User: The target is a nitroreductase family deazaflavin-dependent oxidoreductase.

Target sequence: MGSRVLEVPGRKTGEPRRTPVNLLTLDHARYLVAPRGHTQWVRNLRASGRGRLLVGRRSESFTANELEDDDKPPVLRAYLKRWKVEVGVFFEGVGPDSSDEELRRIAPDHPVFRIEPFNGPGAPRPGSPQP

Starting nanobody sequence: EVQLVESGGGLVQPGGSLRLSCAASGRIPSDNIMGWYRQAPGKGRELVAGITSRGGKTGYADSVKGRFTISRDNAKNTLYLQMNSLRPEDTAVYYCAFLELDDFGGFFPTKTYWGQGTLVTVSS

Predicted complex (target, then binder):
């Protein structure tokens, strides 16, 4: 239910690059979490502020805002609760039952973006497959 | 292509220890995860422990935490599993795995390589 393909334009070429991600929904907001840290897709998303999520034949454009470290613990906790088996190795023994202090300790190493739908009612983009 | 050769399995009494090794050879991508999986009789293959190439970050199955220690020597491309306080339920074929990671930051492996397995039997 969380798996998507993230597409972000390249910083230098503009050519889109893709990687699988797990999309987290928490309290009606949606988040991308970077378990491997400050990777190329993170740097590209910081530069563009925008990207797309693909699932099957559907796509959705989004804008992204990066969370401050102090805002990350509830998001990181929910992310680890869902995907610890897949991503836990990257979080240095911190898990969904760890204290907020432990989650804050690792937060600088794990970028988190809150995303919102892009192009509100005037330019809808949902549900169409991309070639 | 990555080739994996495991060693160190055998028969051991409950409470004993074993150290497994896995040598990786061939073209070794710099971003990877190596791990140990096991398959006990009548069960599916399960993750035991994993370790990243960058930063040496580790993860363990709950059933082995505190008893097993995973480590790697990146210069030798060799993975280790120190297994202490062994129990009969640890009896399984142990498989080394090498998970190739992409250079964009995805955490799903682009390729997975498996060793042939080494048998660990914990019995009186």
């Amino acid at each position: 239910m969380g798996s998507r393909v993230l597409e972000v334009p390249g910083r230098k070429t503009g050519e889109p690059r893709r990687t699988p991600v797990n999309l987290l929904t928490l309290d009606h907001a949606r988040y991308l979490v970077a378990p491997r840290g400050h990777t190329q897709w993170v740097r590209n998303l910081r530069a563009s502020g925008r990207g797309r999520l693909l699932v099957g034949r559907r796509s959705e454009s989004f804008t992204a805002n990066e969370l401050e470290d102090d805002d990350k613990p509830p998001v990181l906790r929910a992310y680890l609760k869902r995907w610890k088996v897949e991503v836990g190795v990257f979080f240095e023994g911190v898990g969904p039952d760890s204290s907020d202090e432990e989650l804050r300790r690792i937060a600088p190493d794990h970028p988190v973006f809150r995303i919102e739908p892009f192009n509100g009612p005037g330019a809808p983009r949902p549900g169409s497959p991309q070639p | 292509e990555v080739q994996l050769v495991e060693s160190g399995g055998g028969l051991v009494q409950p409470g004993g220890s074993l150290r497994l090794s896995c040598a990786a050879s061939g073209r070794i991508p710099s971003d990877n995860i190596m791990g140990w999986y096991r398959q006990a009789p009548g069960k599916g293959r399960e993750l035991v422990a994993g370790i990243t190439s960058r930063g040496g970050k580790t993860g363990y199955a709950d059933s082995v935490k505190g008893r097993f220690t995973i480590s790697r020597d990146n210069a030798k491309n060799t993975l280790y599993l120190q297994m202490n306080s062994l129990r009969p339920e640890d009896t399984a074929v142990y498989y080394c795995a090498f998970l190739e990671l992409d250079d964009f930051g995805g955490f799903f492996p682009t390729k997975t390589y498996w060793g042939q397995g080494t048998l660990v039997t914990v019995s009186s």

Expert: Every structure and binding outcome here comes from computed predictions, with nothing measured.

User: Numbering each chain sequentially, what's the binding verdict on Phe104→Arg in the binder's CDR3?

Expert: Unfavorable: much weaker predicted binding. In the starting design, our baseline, Phe104 rests against target Arg17, Arg18, Thr19, Gln40 and Trp41, and its backbone hydrogen-bonds to those of the last two. With arginine, no reliable bound arrangement emerges. Losing the ring and putting a positive charge near two target arginines probably both hurt.

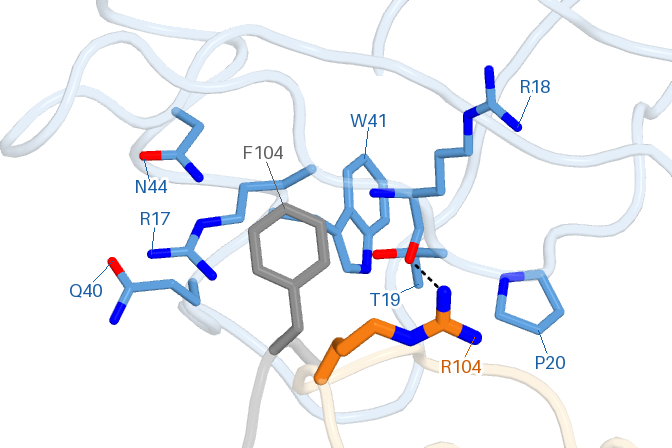
Phe104→Arg, with the old side chain gray, the new one orange and target residues, including Arg17, Gln40 and Trp41, blue. Dashes in these pictures mark polar contacts in a single prediction; a bond that most other predictions lack is treated as absent in the text.

User: Give me a call on Phe104→Gly: keep, cut, or indifferent?

Expert: Cut; predicted binding worsens sharply. Glycine leaves no side chain to fill the ring's place against the target, and this design also lacks a dependable pose. Since no charge is added, losing the ring seems damaging in itself.

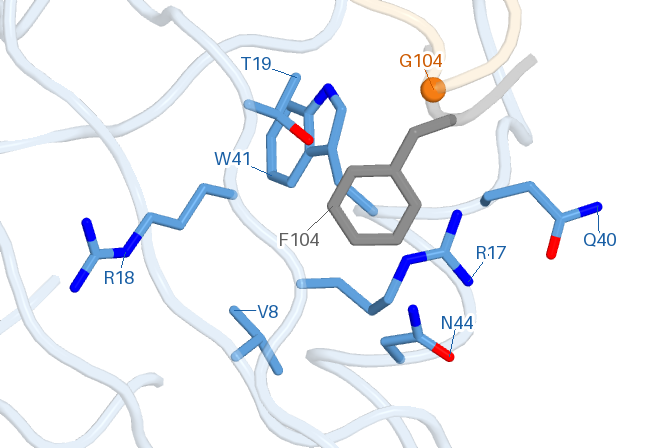
Phe104→Gly beside target Arg17, Thr19, Gln40 and Trp41.

User: Gly106→Lys in CDR3: good idea or bad idea for binding?

Expert: Bad idea; modelled binding drops steeply. The backbone of binder Gly106 hydrogen-bonds to target Thr19 and Arg36, while the lysine design cannot be placed with confidence. Such a close backbone approach probably leaves little room for a side chain.

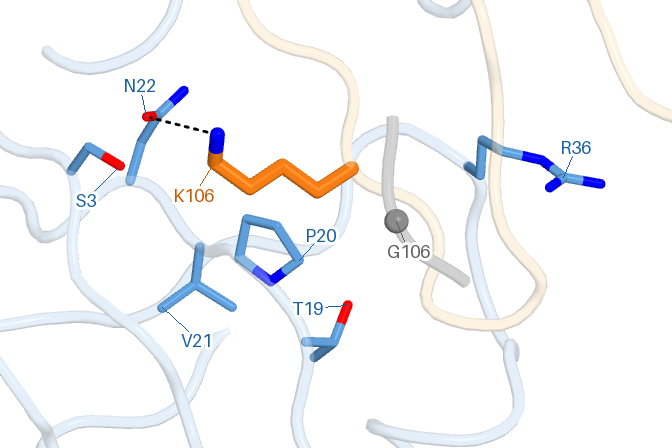
Gly106→Lys with target Thr19, Pro20 and Arg36.

User: Does Phe108→Leu, also in CDR3, strengthen binding to the target?

Expert: Yes, it strengthens predicted binding, and this design becomes the baseline. Leucine keeps the ring's nonpolar contact with target Pro20. Binder Phe107 gains contacts with target Pro20 and Val21, and binder Leu101 with target Phe90, although binder Asp102 loses its hydrogen bond to target Thr19. The smaller side chain may let its neighbors settle closer.

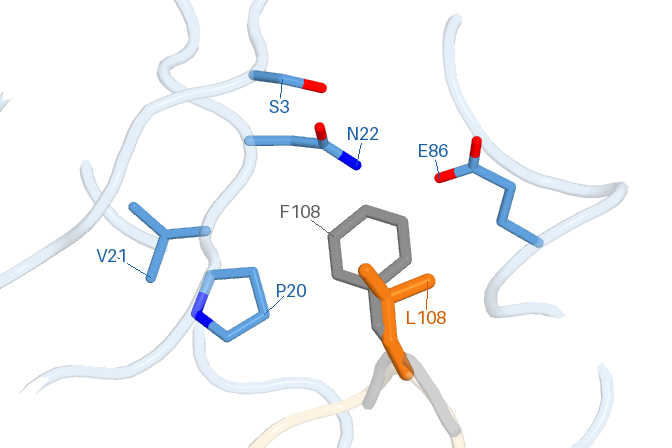
Phe108→Leu near target Ser3, Pro20, Val21 and Asn22.

User: Phe107→Leu, next door in the binder: keep or toss, binding-wise?

Expert: Toss; computed binding worsens. In the baseline, Phe107 touches target Pro20, Val21, Asn22, Pro35, Glu86 and Val87. Leucine forms a backbone-to-backbone hydrogen bond with target Pro20 and lies against target Val21, Val33, Ala34, Pro35 and Trp41.

Some contacts appear elsewhere, including the bond from binder Asp102 to target Thr19. However, binder Thr52, Lys57 and Phe104 lose their packing with target Phe90, Glu92 and Arg18, respectively. The binder may be shifting in a way that costs more than it gains.

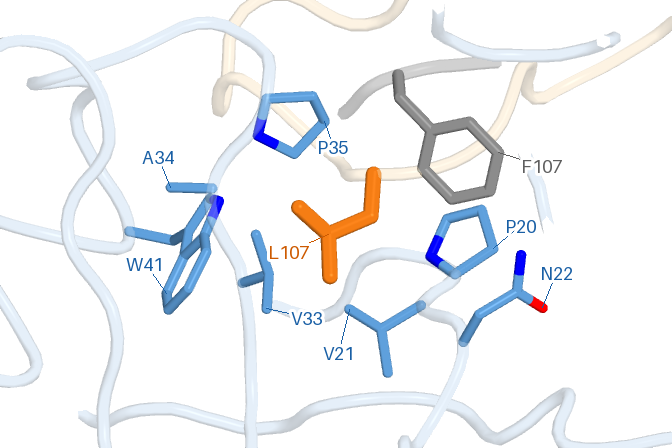
Phe107→Leu among target Pro20, Val21, Pro35 and Trp41.

User: What's the binding verdict on Phe107→Ser?

Expert: Favorable: stronger predicted binding, so Ser107 joins Leu108 in the baseline. Serine gives up most of the ring's contacts, keeps target Pro35 and bonds backbone to backbone with target Pro20. Binder Asp102 regains target Thr19, and binder Phe104 reaches target Asn44. Binder Asp62 loses a salt bridge to target Lys84, and binder Leu101 leaves target Phe90.

The leucine design makes both of those hydrogen bonds too, so they alone cannot explain the gain. Perhaps a small polar side chain allows them with less disturbance to the rest of the interface.

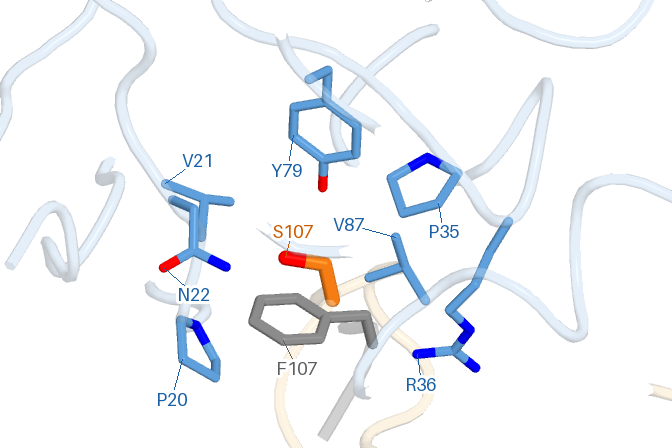
Phe107→Ser with target Pro20, Pro35 and Val87.

User: Give me a call on Gly105→Asp in CDR3: keep, cut, or indifferent?

Expert: Cut; binding is predicted to be far worse. Binder Gly105 makes a backbone hydrogen bond to target Trp41, whereas aspartate only grazes target Arg36, Thr39, Gln40 and Trp41. Binder Asp102 loses its salt bridge to target Arg36, and binder Thr52 comes off target Val89 and Phe90. New framework contacts, from binder Tyr37 to target Val85 and binder Leu47 to target Gly88, do not compensate. A side chain here probably displaces the loop.

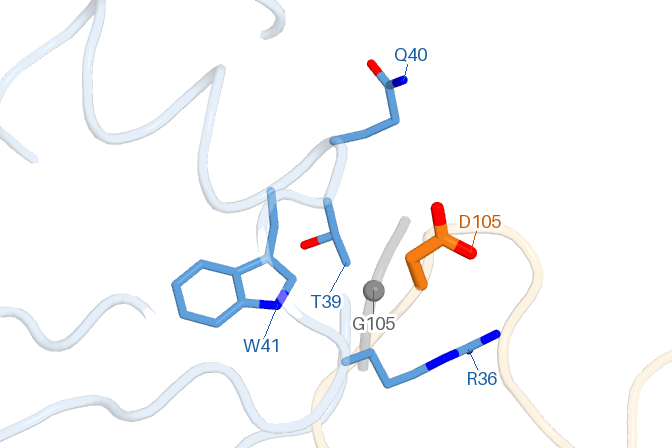
Gly105→Asp beside target Arg36, Thr39, Gln40 and Trp41.

User: Asp102→Gly in CDR3: good idea or bad idea?

Expert: Bad idea; expected affinity falls a long way. Glycine retains the backbone hydrogen bond to target Arg36, but loses the side chain's salt bridge to that arginine and its hydrogen bond to target Thr19. With no other contacts changing, the carboxylate looks like an important anchor.

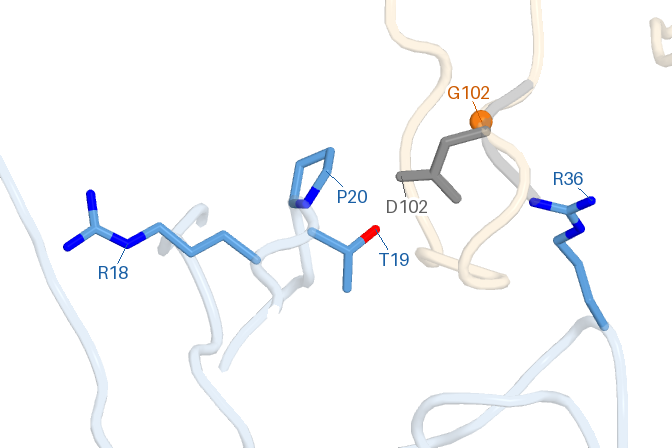
Asp102→Gly near target Thr19 and Arg36.

User: Does Phe104→Trp strengthen binding?

Expert: No, modelled binding gets weaker. Tryptophan still meets target Arg17, Thr19 and Gln40 and keeps the backbone bond with target Trp41, but no longer packs against that residue or target Asn44. The salt bridge between binder Asp103 and target Arg17 also disappears. The larger ring seems to fit less well, though it does less harm than arginine or glycine does in the starting design.

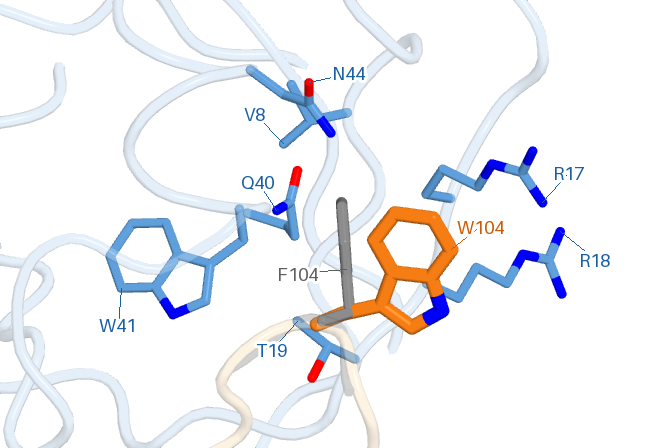
Phe104→Trp among target Arg17, Gln40, Trp41 and Asn44.

User: Thr58→Pro in CDR2: keep or toss?

Expert: Toss; predicted binding worsens. Binder Thr58 only brushes target Val89, and proline makes no consistent contact, so the contacts explain little. Proline restricts the backbone and removes an amide hydrogen, which might disturb the shape of CDR2.

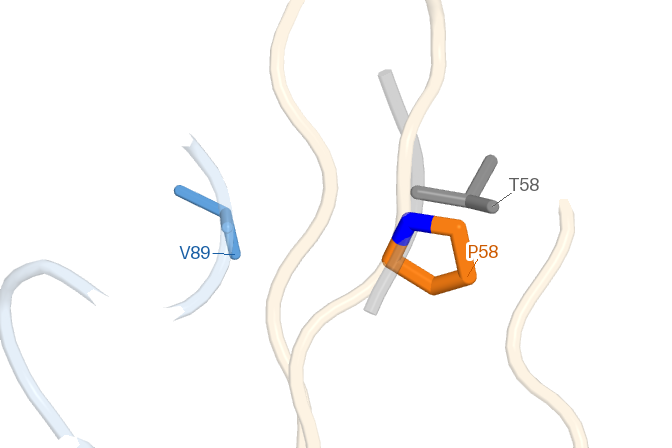
Thr58→Pro with target Val89.

User: What's the binding verdict on Asp102→Leu?

Expert: Unfavorable: far weaker computed binding, with no trustworthy pose. Leucine is branched like aspartate, but its nonpolar side chain can neither pair with target Arg36 nor hydrogen-bond to target Thr19. Filling the space is apparently not enough.

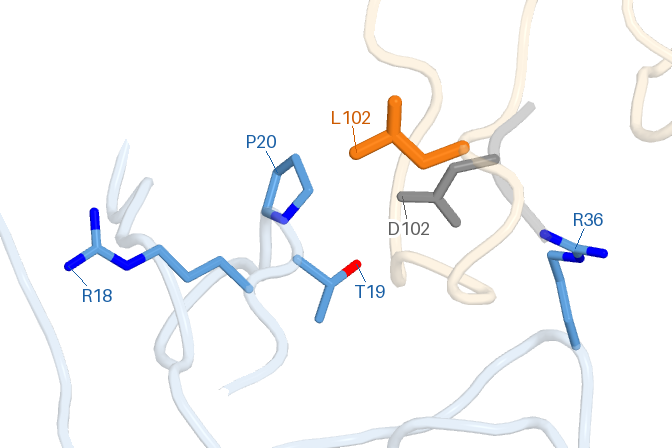
Asp102→Leu beside target Thr19, Pro20 and Arg36.

User: Your call on Gly105→Ala: keep, cut, or indifferent?

Expert: Cut; predicted binding worsens greatly. The replacement adds just a methyl group where the binder's backbone bonds to target Trp41, yet the binder's placement becomes uncertain. Together with the aspartate result, this suggests that the loop needs glycine's small size or its unusual backbone freedom.

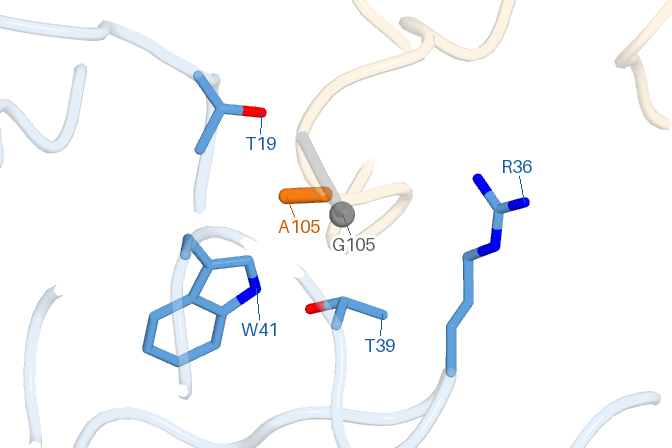
Gly105→Ala near target Arg36, Thr39 and Trp41.

User: Asp102→Gln: good idea or bad idea for binding?

Expert: Bad idea; modelled binding drops sharply. Glutamine preserves the hydrogen bonds to target Thr19 and Arg36 and adds one to the backbone of target Arg18, but it is neutral and forms no salt bridge. Binder Asp103 also loses its bridge to target Arg17, and binder Gly106 its bond to target Arg36, while binder Tyr37 and Ser107 gain bonds to target Val85 and Val33. Extra hydrogen bonds seem a poor substitute for the negative charge.

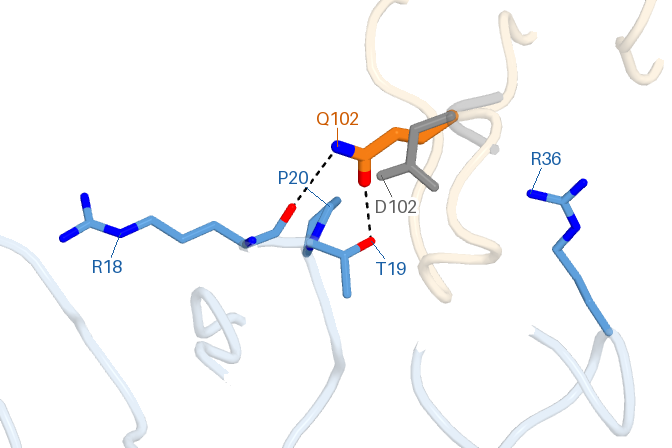
Asp102→Gln with target Arg18, Thr19 and Arg36.

User: Does Asp102→Tyr strengthen binding?

Expert: No, binding is expected to get much weaker. Tyrosine leans on target Pro20 and keeps the backbone bond to target Arg36, but forfeits the salt bridge and the bond to target Thr19. Despite some new framework contacts, binder Asp103, Phe104 and Thr52 lose their interactions with target Arg17, Thr19 and Val89, respectively. The missing carboxylate is again the likeliest cause.

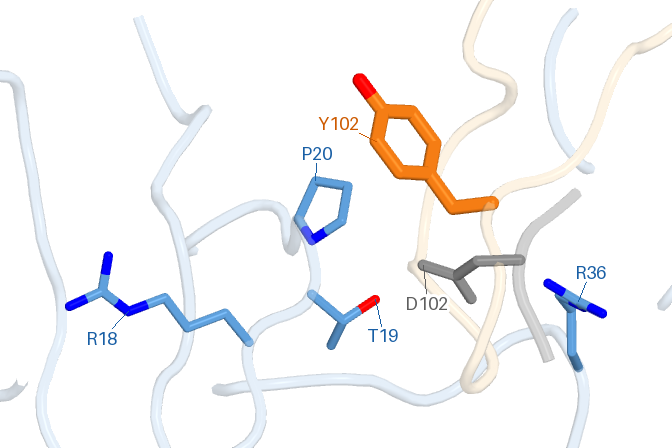
Asp102→Tyr beside target Thr19, Pro20 and Arg36.

User: Gly106→Trp: keep or toss, binding-wise?

Expert: Toss; computed binding is far worse. Glycine holds the binder's backbone against target Thr19 and Arg36, and with tryptophan no convincing complex emerges. Both a charged and an aromatic replacement fare badly here, which points to crowding or backbone strain.

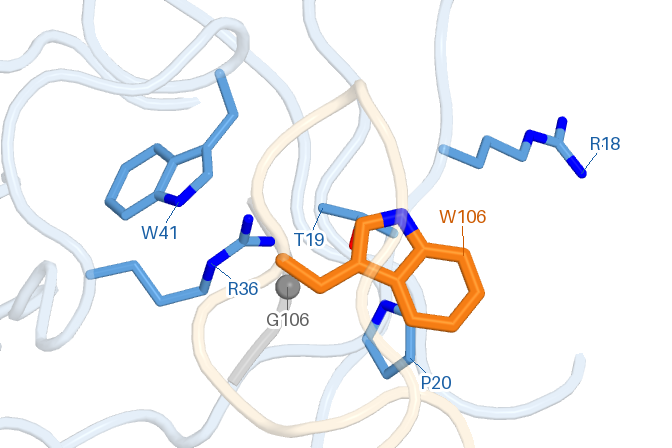
Gly106→Trp among target Thr19, Pro20, Arg36 and Trp41.

User: What's the binding verdict on Lys57→Val in CDR2?

Expert: Unfavorable: weaker predicted binding. Both side chains touch target Glu92, so the contacts do not account for the difference. Lysine may offer a general attraction to that acidic residue, although the baseline shows no salt bridge there.

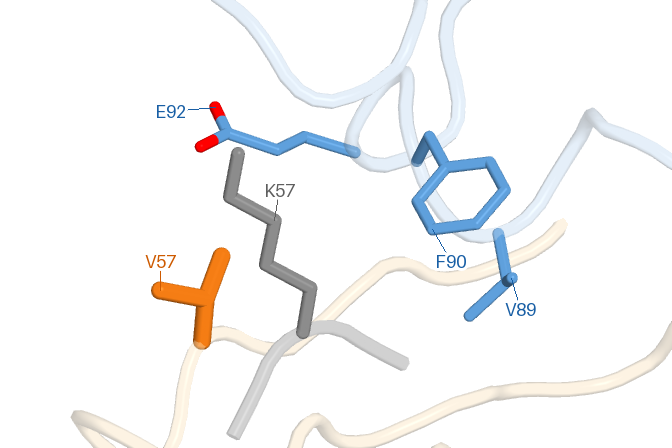
Lys57→Val near target Val89, Phe90 and Glu92.

User: Which design comes out best overall?

Expert: The one carrying Phe107→Ser and Phe108→Leu. Its predicted binding is far better than the starting design's, with moderate confidence in the modelled interface.

Final sequence: EVQLVESGGGLVQPGGSLRLSCAASGRIPSDNIMGWYRQAPGKGRELVAGITSRGGKTGYADSVKGRFTISRDNAKNTLYLQMNSLRPEDTAVYYCAFLELDDFGGSLPTKTYWGQGTLVTVSS

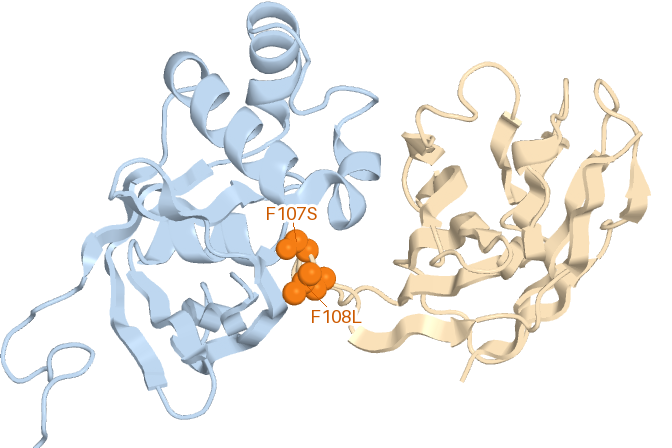
The whole final complex, with the target pale blue, the binder pale orange and the changed side chains, Ser107 and Leu108, as orange spheres.

User: What does this target want from a binder?

Expert: The predictions favor an interface carried by CDR3. Binder position 102 wants aspartate, pairing with target Arg36 and hydrogen-bonding to target Thr19. Binder position 104 wants phenylalanine against target Arg17, Thr19, Gln40, Trp41 and Asn44. Glycines at binder positions 105 and 106 let the backbone bond to target Trp41, Thr19 and Arg36. Further along the loop, small polar serine is preferred at 107, beside target Pro20 and Pro35, and aliphatic leucine at 108, against target Ser3, Pro20, Val21 and Asn22.

Around this core, binder Lys57 is favored over valine beside target Glu92. Binder Asp103 pairs with target Arg17, and binder Ile33 and Thr52 cover target Val89 and Phe90, though no replacement tests those three positions.

The predictions argue most strongly against removing the binder's charge at 102, removing its ring at 104, or adding side chains at 105 or 106. They also disfavor tryptophan at 104, leucine at 107 and proline at 58.